# Design review: a minibinder against a DUF4369 domain-containing protein

The target was a DUF4369 domain-containing protein.

Target sequence: MKFLCTILILCFAIPAFSQTGKLFKGTINNSKITLYLQGMDEGTHVDKILGGYKYDSQRQYILLNGYANNKGNIVLVEQASPNFSGVFLGAITGSQIKGKWLSADQTKNYPFQLQVIKATQSQKELFDKAIIKKANEFSGY

Starting binder: MSALRRLLRLLPRIFMTDAENDEDFEKAFEKFMKEFSKASSEERAEIIRMLPEIIKEVAEEEQ

Backbone model:
């Protein structure tokens, strides 16, 4: 049995990495951020989006989940303990996303803007690992 | 009508704006925020938790 598995490994094609994540640089109220989203442009009427971001001056990643519709509207909700923190409400125009960020206590809103940048494989892997780690923390593992 | 019910009527309008029309987004957002700022912290948190589902429902109804 183990010998057959070894032989088959020699004949397999490496699965294509189908990750379509997009990396963005921009700001929330003049604070620089890096943001990574998966799932954009994959649906017919709505894209289910998973991702994360960090302030460039900080180490911590913040998970994001949400949706974008076919009119270019997007909502991204931050997942942080204990419940949630902020939310992005925006619009996608070409390679840009712009809109308003609402604070965790919902008493403040700031403009945000994001521009797609070319992502290196290292950057994608860094965000993928951070997202998985944070997701495991919310699921209790 | 409760603040929560009013907010639920205003929120889909944000998700129905044309992304190429920044003015329409700003108008819809300002109307929403005017009512949102009057809501209790519990009502605001509830609305935020519902956002992902609301934008999804708006997109599905456009089909």
């Amino acid at each position: 049995m183990k010998f057959l598995c070894t032989i088959l490994i020699l004949c397999f094609a490496i699965p294509a990495f189908s990750q379509t994540g997009k990396l963005f640089k921009g700001t929330i109220n003049n604070s620089k951020i890096t943001l990574y989203l998966q799932g954009m442009d994959e649906g017919t009427h709505v894209d289910k989006i998973l991702g994360g971001y960090k302030y460039d001056s900080q180490r911590q990643y913040i998970l994001l989940n949400g949706y974008a519709n076919n009119k270019g509207n997007i909502v991204l909700v931050e997942q942080a303990s204990p419940n949630f923190s902020g939310v992005f409400l925006g619009a996608i125009t070409g390679s840009q996303i712009k809109g308003k960020w609402l604070s965790a206590d919902q008493t403040k809103n700031y403009p945000f803007q994001l521009q797609v940048i070319k992502a290196t494989q290292s950057q994608k892997e860094l965000f993928d690992k951070a997202i998985i780690k944070k997701a495991n923390e919310f699921s209790g593992y | 009508m409760s603040a929560l019910r009013r907010l639920l009527r205003l929120l889909p309008r944000i998700f129905m704006t044309d992304a190429e029309n920044d003015e329409d987004f700003e108008k819809a957002f300002e109307k929403f925020m005017k009512e949102f700022s009057k809501a209790s912290s519990e009502e605001r948190a509830e609305i935020i938790r519902m956002l992902p589902e609301i934008i999804k429902e708006v997109a599905e109804e456009e089909q």

All structures and changes in binding described here were predicted, not measured.

## Helices 2 and 3 on the target's strands

The first step combined F29D, I48V and P52W. The binder's Phe29 had lain against the target's Leu89, Lys100, Leu102 and Asn109, its Ile48 against the target's Phe84 and Val87, and its Pro52 against the target's Tyr67 and Val77. With these swaps applied, predicted binding was greatly reduced, and the starting design remained the reference. No reliable pose emerged; tryptophan may have been too bulky for proline's place.

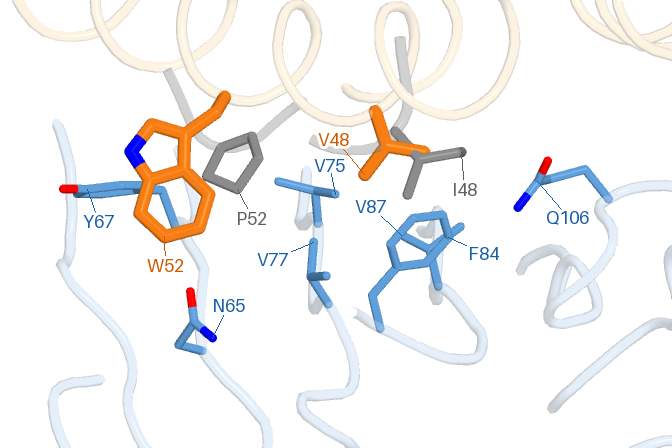
P52W and I48V overlaid on the reference pose near the target's Tyr67, Val77 and Val87, with old side chains gray, new ones orange and target residues blue. Throughout, dashed lines are the polar contacts of just the one model drawn; only those that persist from model to model count as bonds in the text.

Step 2 paired F36Q with R44E. Both old residues had touched the target's Gln106, and Arg44 had also hydrogen-bonded to the target's Asp105 backbone. The pair was predicted to be highly detrimental. The binder could not be placed confidently, perhaps because it had lost both a ring and a hydrogen-bond donor.

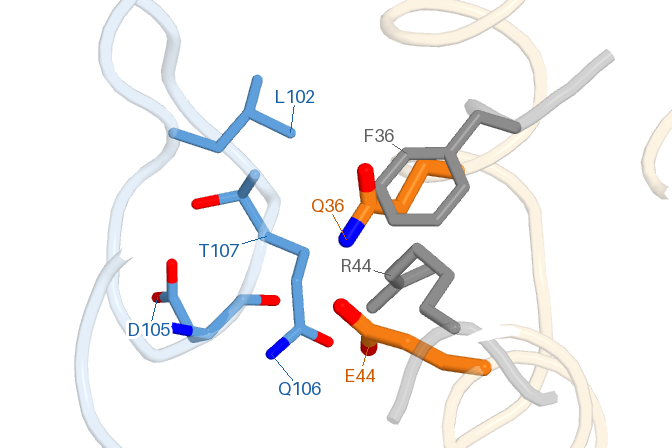
R44E and F36Q overlaid on the reference pose near the target's Asp105 and Gln106.

Step 3 made E26M, K56R and E62D. Glu26 and Glu62 had formed salt bridges with the target's Lys100 and Lys71, respectively, while Lys56 rested on its Tyr67. In modelled binding, the variant was severely impaired. Its pose was uncertain, though methionine cannot form a salt bridge and aspartate has less reach than glutamate.

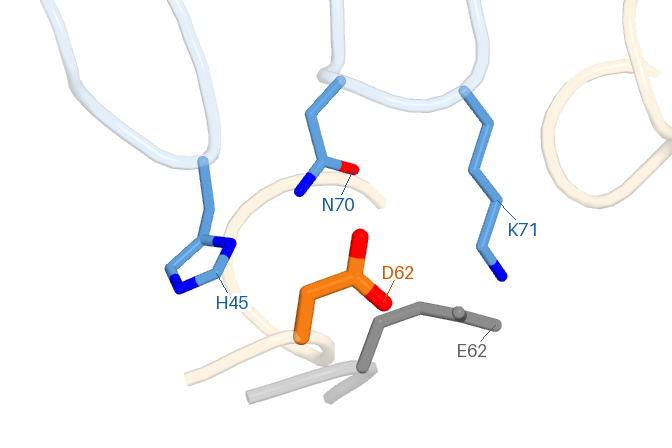
E62D beside the target's His45, Asn70 and Lys71.

Step 4 brought F25I, L51R and E62Y. Phe25 had covered the target's Leu89, Gly90 and Gly99, Leu51 had met its Val75, Val87 and Leu89, and Glu62 had paired with its Lys71. This variant was expected to bind far less tightly than the reference. No dependable pose was found; arginine plausibly suited the nonpolar patch poorly.

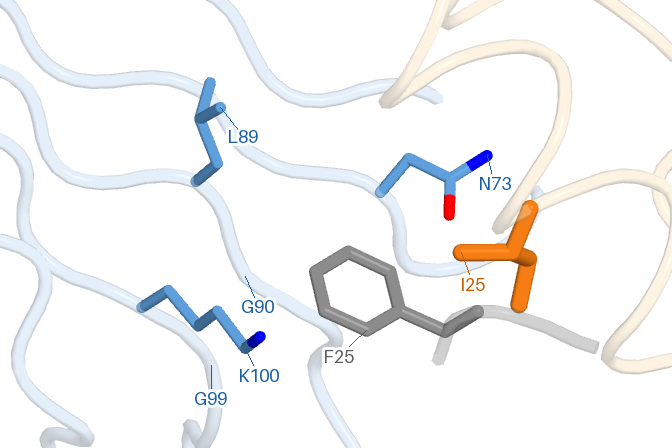
F25I beside the target's Leu89, Gly90 and Gly99.

Step 5 combined L51R with E26D and A45R. Leu51 had occupied that same patch, Glu26 had paired with the target's Lys100, and Ala45 had grazed its Gln106. Predicted binding deteriorated sharply, again with no settled pose. Burying a charge at position 51 was the shared suspect, though never tested alone.

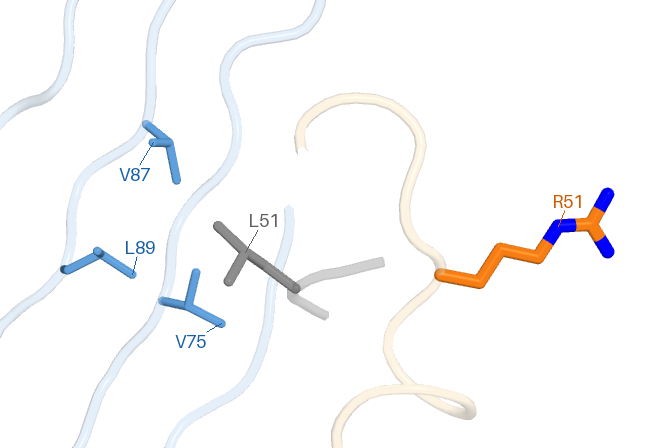
L51R overlaid on the reference pose near the target's Val75, Val87 and Leu89.

## Helix 1 and its loop at the target's Asn73

Step 6 made I14Y and T17E. Ile14 had brushed the target's Asn73, to which Thr17 was hydrogen-bonded through backbone and side chain. With both applied, binding was presumably reduced. The model offered no trustworthy pose, so the loss of threonine's hydroxyl was only a possible cause.

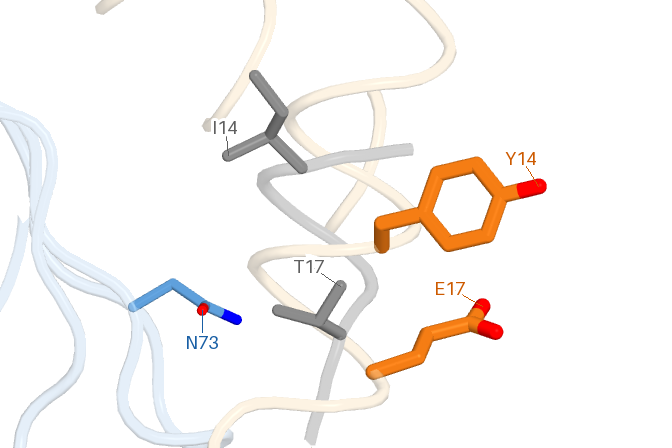
T17E and I14Y beside the target's Asn73.

Step 7 combined F15K, F36R and I48V. Phe15 had made backbone hydrogen bonds with the target's Asn69 and Asn73 and touched its Val75 and Leu89. Phe36 had met the target's Gln106, and Ile48 its Phe84 and Val87. The set was predicted to be very harmful to binding. Placement was unreliable; trading aromatic rings for charges probably removed useful nonpolar surface.

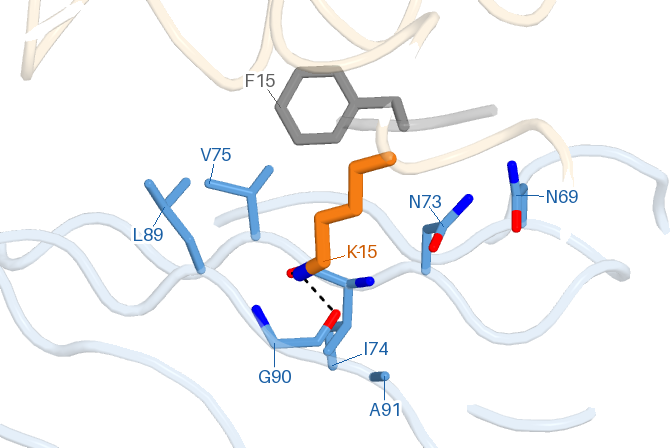
F15K beside the target's Asn73, Val75 and Leu89.

## The surface around the target's Leu89 and Lys100

Step 8 paired F29E with S37G. Phe29 had spanned the target's Leu89, Lys100, Leu102 and Asn109, whereas Ser37 had no steady partner. In modelled binding, the variant was improved, and it became the reference. Glu29 formed a salt bridge with the target's Lys100 as the binder's Glu26 lost its own, and Gly37 stayed clear of the target. The binder's Ala19 and Phe25 also gained contact with the target's Ala91. The new charge pairing may have helped, but neither swap was isolated.

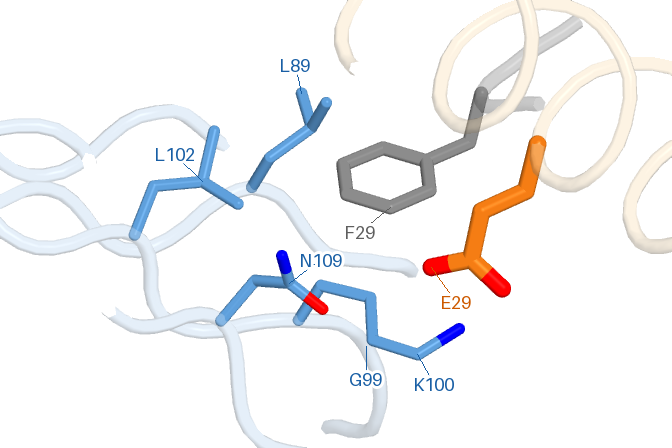
F29E beside the target's Leu89, Lys100 and Leu102.

Step 9 made F15W and Q63M. Phe15 had sat against the target's Asn73, Val75 and Leu89, and Gln63 had hydrogen-bonded to its His45. The variant was expected to bind much more weakly than the reference. No credible pose resulted; the larger ring may have crowded its site, and methionine lacks glutamine's amide.

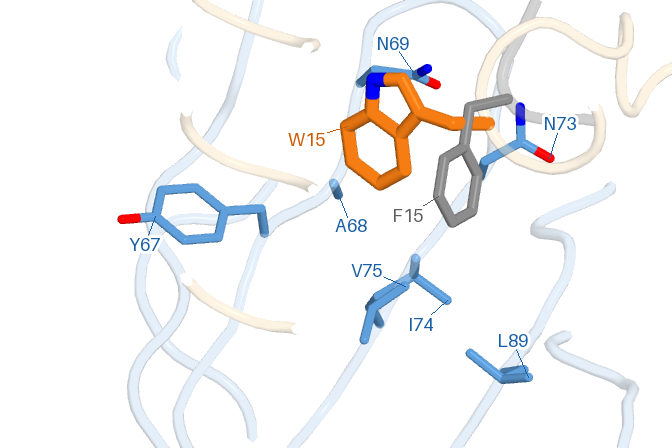
F15W beside the target's Asn73, Val75 and Leu89.

Step 10 paired F25Y with I55V. Phe25 had rested on the target's Gly90 and Ala91, and Ile55 on its Tyr67, Asn69, Asn73, Ile74 and Val75. Predicted binding fell steeply, and the pose was unresolved. Valine may have underfilled isoleucine's broad site.

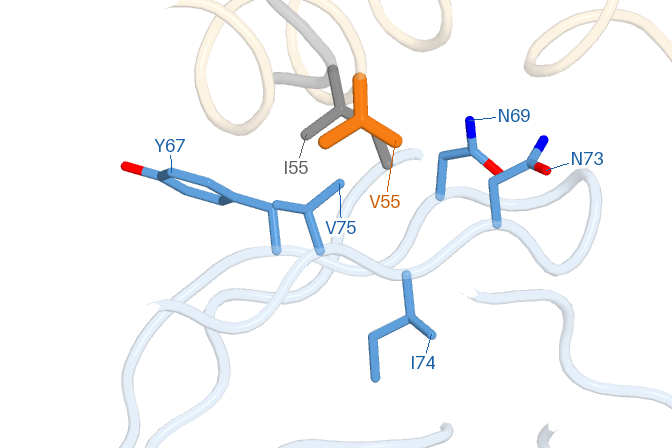
I55V beside the target's Tyr67, Asn73 and Val75.

## The target's Leu102 and the flanking strands

Step 11 was F36Y alone, at a ring that lay on the target's Leu102. With it applied, binding was presumably enhanced, and the variant became the reference. Tyr36 kept that contact, and the binder's Ala45 settled against the target's Gln106. The hydroxyl showed no hydrogen bond to the target, so the contacts did not fully explain the gain.

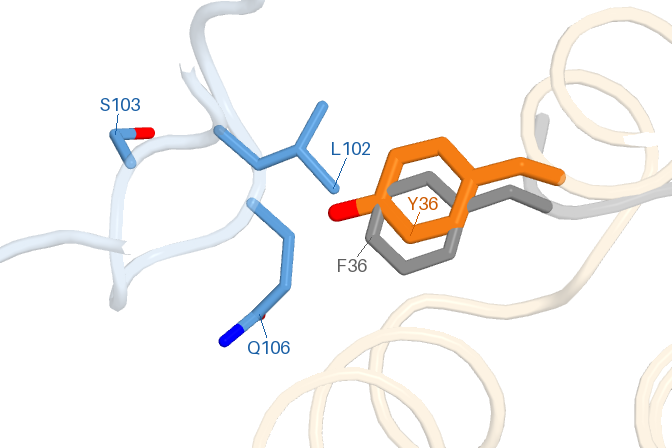
F36Y beside the target's Leu102, Ser103 and Gln106.

Step 12 made A19M and I48M. Ala19 had nestled against the target's Gly72 and Ala91, with a backbone hydrogen bond to its Lys71, and Ile48 now touched its Leu102. The pair was predicted to be strongly detrimental. No firm pose emerged, and the longer side chains may simply have lacked room.

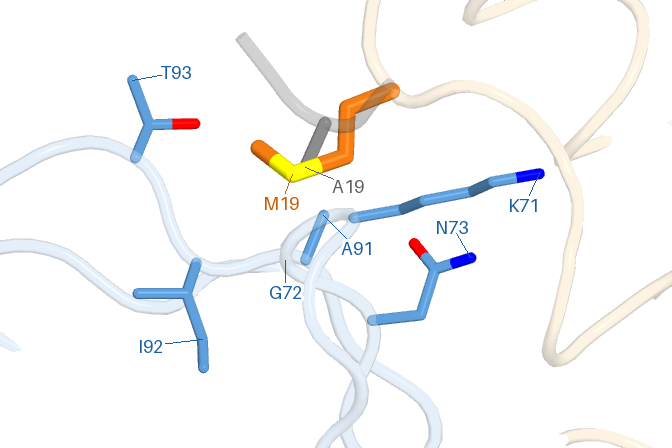
A19M beside the target's Lys71, Gly72 and Ala91.

Step 13 combined F32V, Y36N and I55M. Phe32 had touched the target's Leu89, Tyr36 its Leu102, and Ile55 the area between its Tyr67 and Val75. Modelled binding was badly impaired. The arrangement was uncertain, but removing the rings likely stripped cover from the target's leucines.

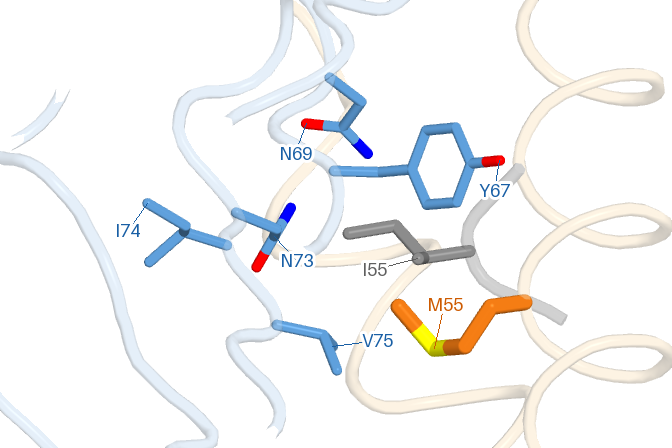
I55M overlaid on the reference pose near the target's Tyr67, Asn73 and Val75.

## Helix 3 over the target's Tyr67, Val75 and Val87

Step 14 was P52L alone. Pro52 had fitted against the target's Tyr67, Val75 and Val77. The variant was expected to bind far less tightly than the reference and could not be positioned reliably. Since leucine is also nonpolar, proline's compactness or its effect on helix shape probably mattered.

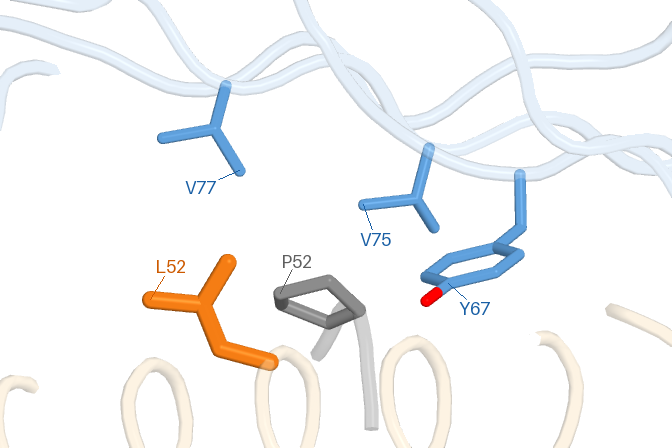
P52L overlaid on the reference pose near the target's Tyr67, Val75 and Val77.

Step 15 paired F25Y with I48V. Phe25 had touched the target's Gly90 and Ala91, and Ile48 its Leu102. Predicted binding improved, and both swaps entered the reference. Tyr25 kept only the target's Ala91, while Val48 reached its Val87 as well as Leu102, perhaps seating helix 3 better. Both swaps had appeared in losing combinations, so those losses probably depended on their companions or the earlier background.

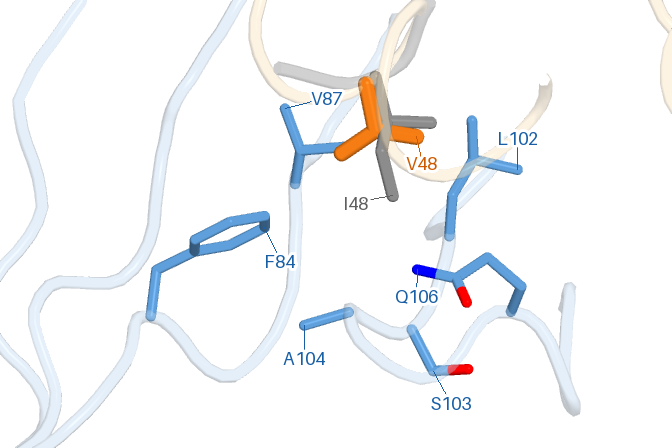
I48V beside the target's Val87 and Leu102.

Step 16 combined M33L with P52L. Met33 had reached the target's Lys100, Leu102 and Asn109, and Pro52 its Tyr67, Val75 and Val77. With these applied, binding was presumably much reduced. Leu33 lost the target's Lys100, and although Leu52 kept proline's partners, the binder shifted. It gained hydrogen bonds to the target's Ser103 and Ala104 backbone, but its Phe15 and Thr17 lost their backbone bonds to the target's Asn69 or Asn73. Extra bulk at position 52 may have levered that region away.

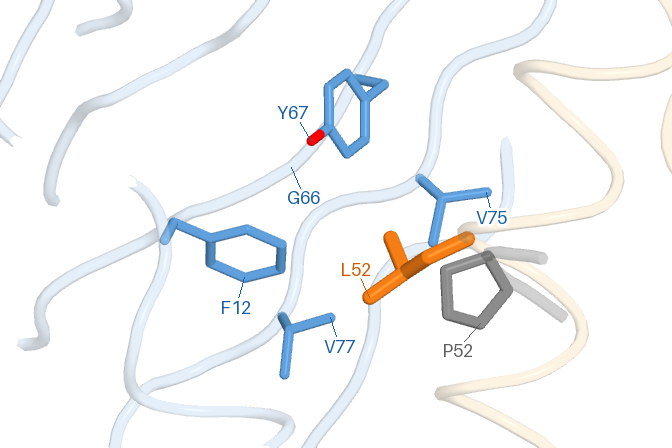
P52L beside the target's Tyr67, Val75 and Val77.

## The nonpolar center and its edges

Step 17 made I14L, D18P and D22T. Ile14 had formed a backbone hydrogen bond with the target's Asn73, while Asp18 and Asp22 had only skimmed its Lys71 and Thr93, respectively. The set was predicted to be beneficial and became the reference. Leu14 traded that bond for contact with the target's Leu89, Pro18 still skimmed its Lys71, and Thr22 had no lasting partner. Added nonpolar contact or a stiffer loop could have been responsible.

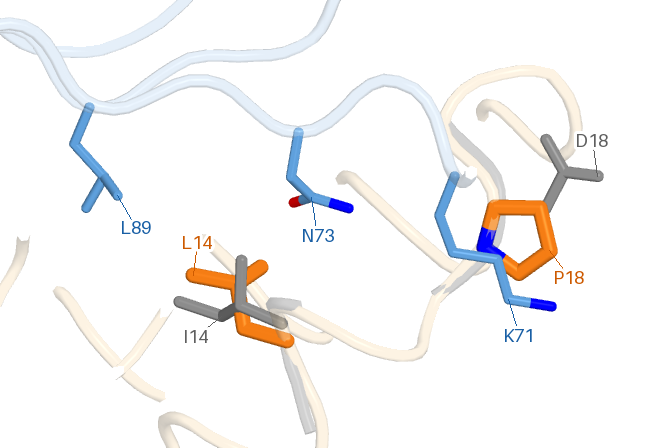
I14L and D18P beside the target's Lys71, Asn73 and Leu89.

Step 18 paired L51V with I55V. Leu51 had touched the target's Val75 and Val87, and Ile55 its Tyr67, Asn73, Ile74 and Val75. Modelled binding was impaired. Val51 retained only the target's Val87 and Val55 only its Tyr67 and Val75, while the binder's Leu14 and Phe15 left the target's Leu89. Despite some new helix 1 contacts, the shorter side chains apparently filled the center less well.

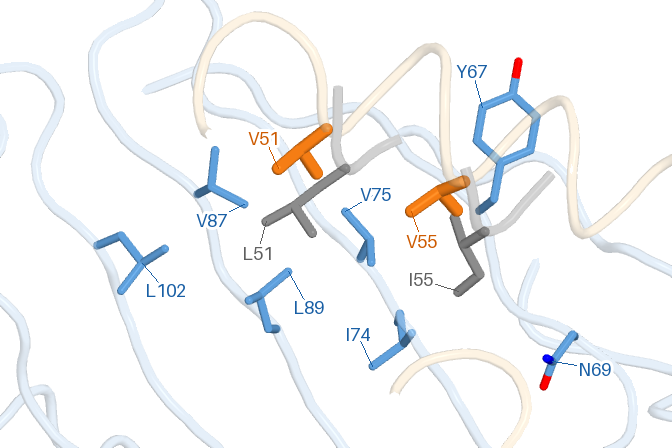
I55V and L51V beside the target's Tyr67, Val75 and Val87.

Step 19 was Y36A alone, at the ring resting on the target's Leu102. The variant was expected to bind far less tightly than the reference. Ala36 merely grazed the target's Leu102 and Gln106, and the binder's Ser41 and Ala45 lost their hold on that glutamine. The ring seemed to support this whole edge, consistent with the losses in variants carrying glutamine, arginine or asparagine here.

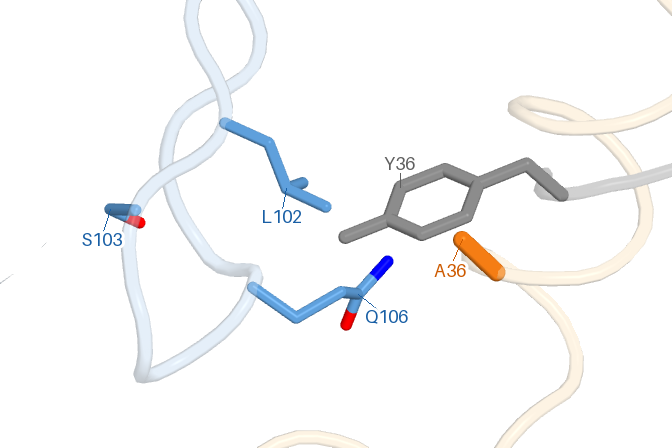
Y36A beside the target's Leu102, Ser103 and Gln106.

## The whole interface

The best design came from step 17 and carried I14L, D18P, D22T, F25Y, F29E, F36Y, S37G and I48V. It was predicted to bind far better than the starting design, with a confidently modelled interface.

Final binder: MSALRRLLRLLPRLFMTPAENTEDYEKAEEKFMKEYGKASSEERAEIVRMLPEIIKEVAEEEQ

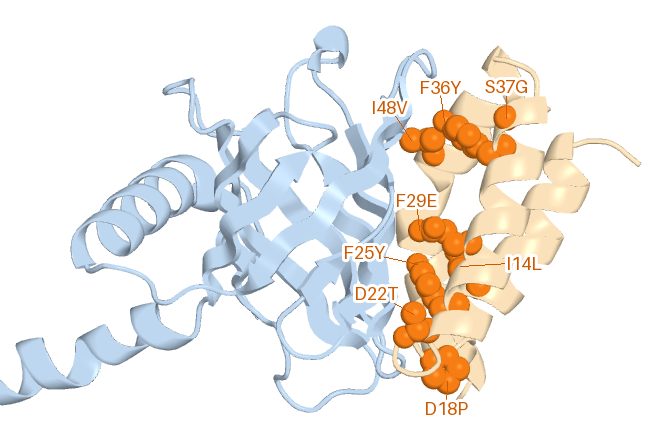
The final complex, with the target pale blue, the binder pale orange and side chains that differ from the start as orange spheres.

The predictions favored close nonpolar cover over the target's Tyr67, Val75, Val87, Leu89 and Leu102, supplied by the binder's Leu14, Phe15, Phe32, Met33, Val48, Leu51 and Ile55. The single swaps gave the clearest guidance: an aromatic ring at binder position 36, preferably tyrosine, and a compact proline at 52.

Around that center, the favored design kept backbone hydrogen bonds from binder positions 15, 17 and 19 to the target's Asn69, Lys71 and Asn73 region, with a small alanine at 19. Its glutamates at 29 and 62 paired with the target's Lys100 and Lys71.

The predictions argued against enlarging binder position 52 or removing the ring at 36. Less certainly, since the swaps came in groups, they disfavored charges at 15 or 51, bulkier side chains at 15 or 19, and shortening 51 and 55 together.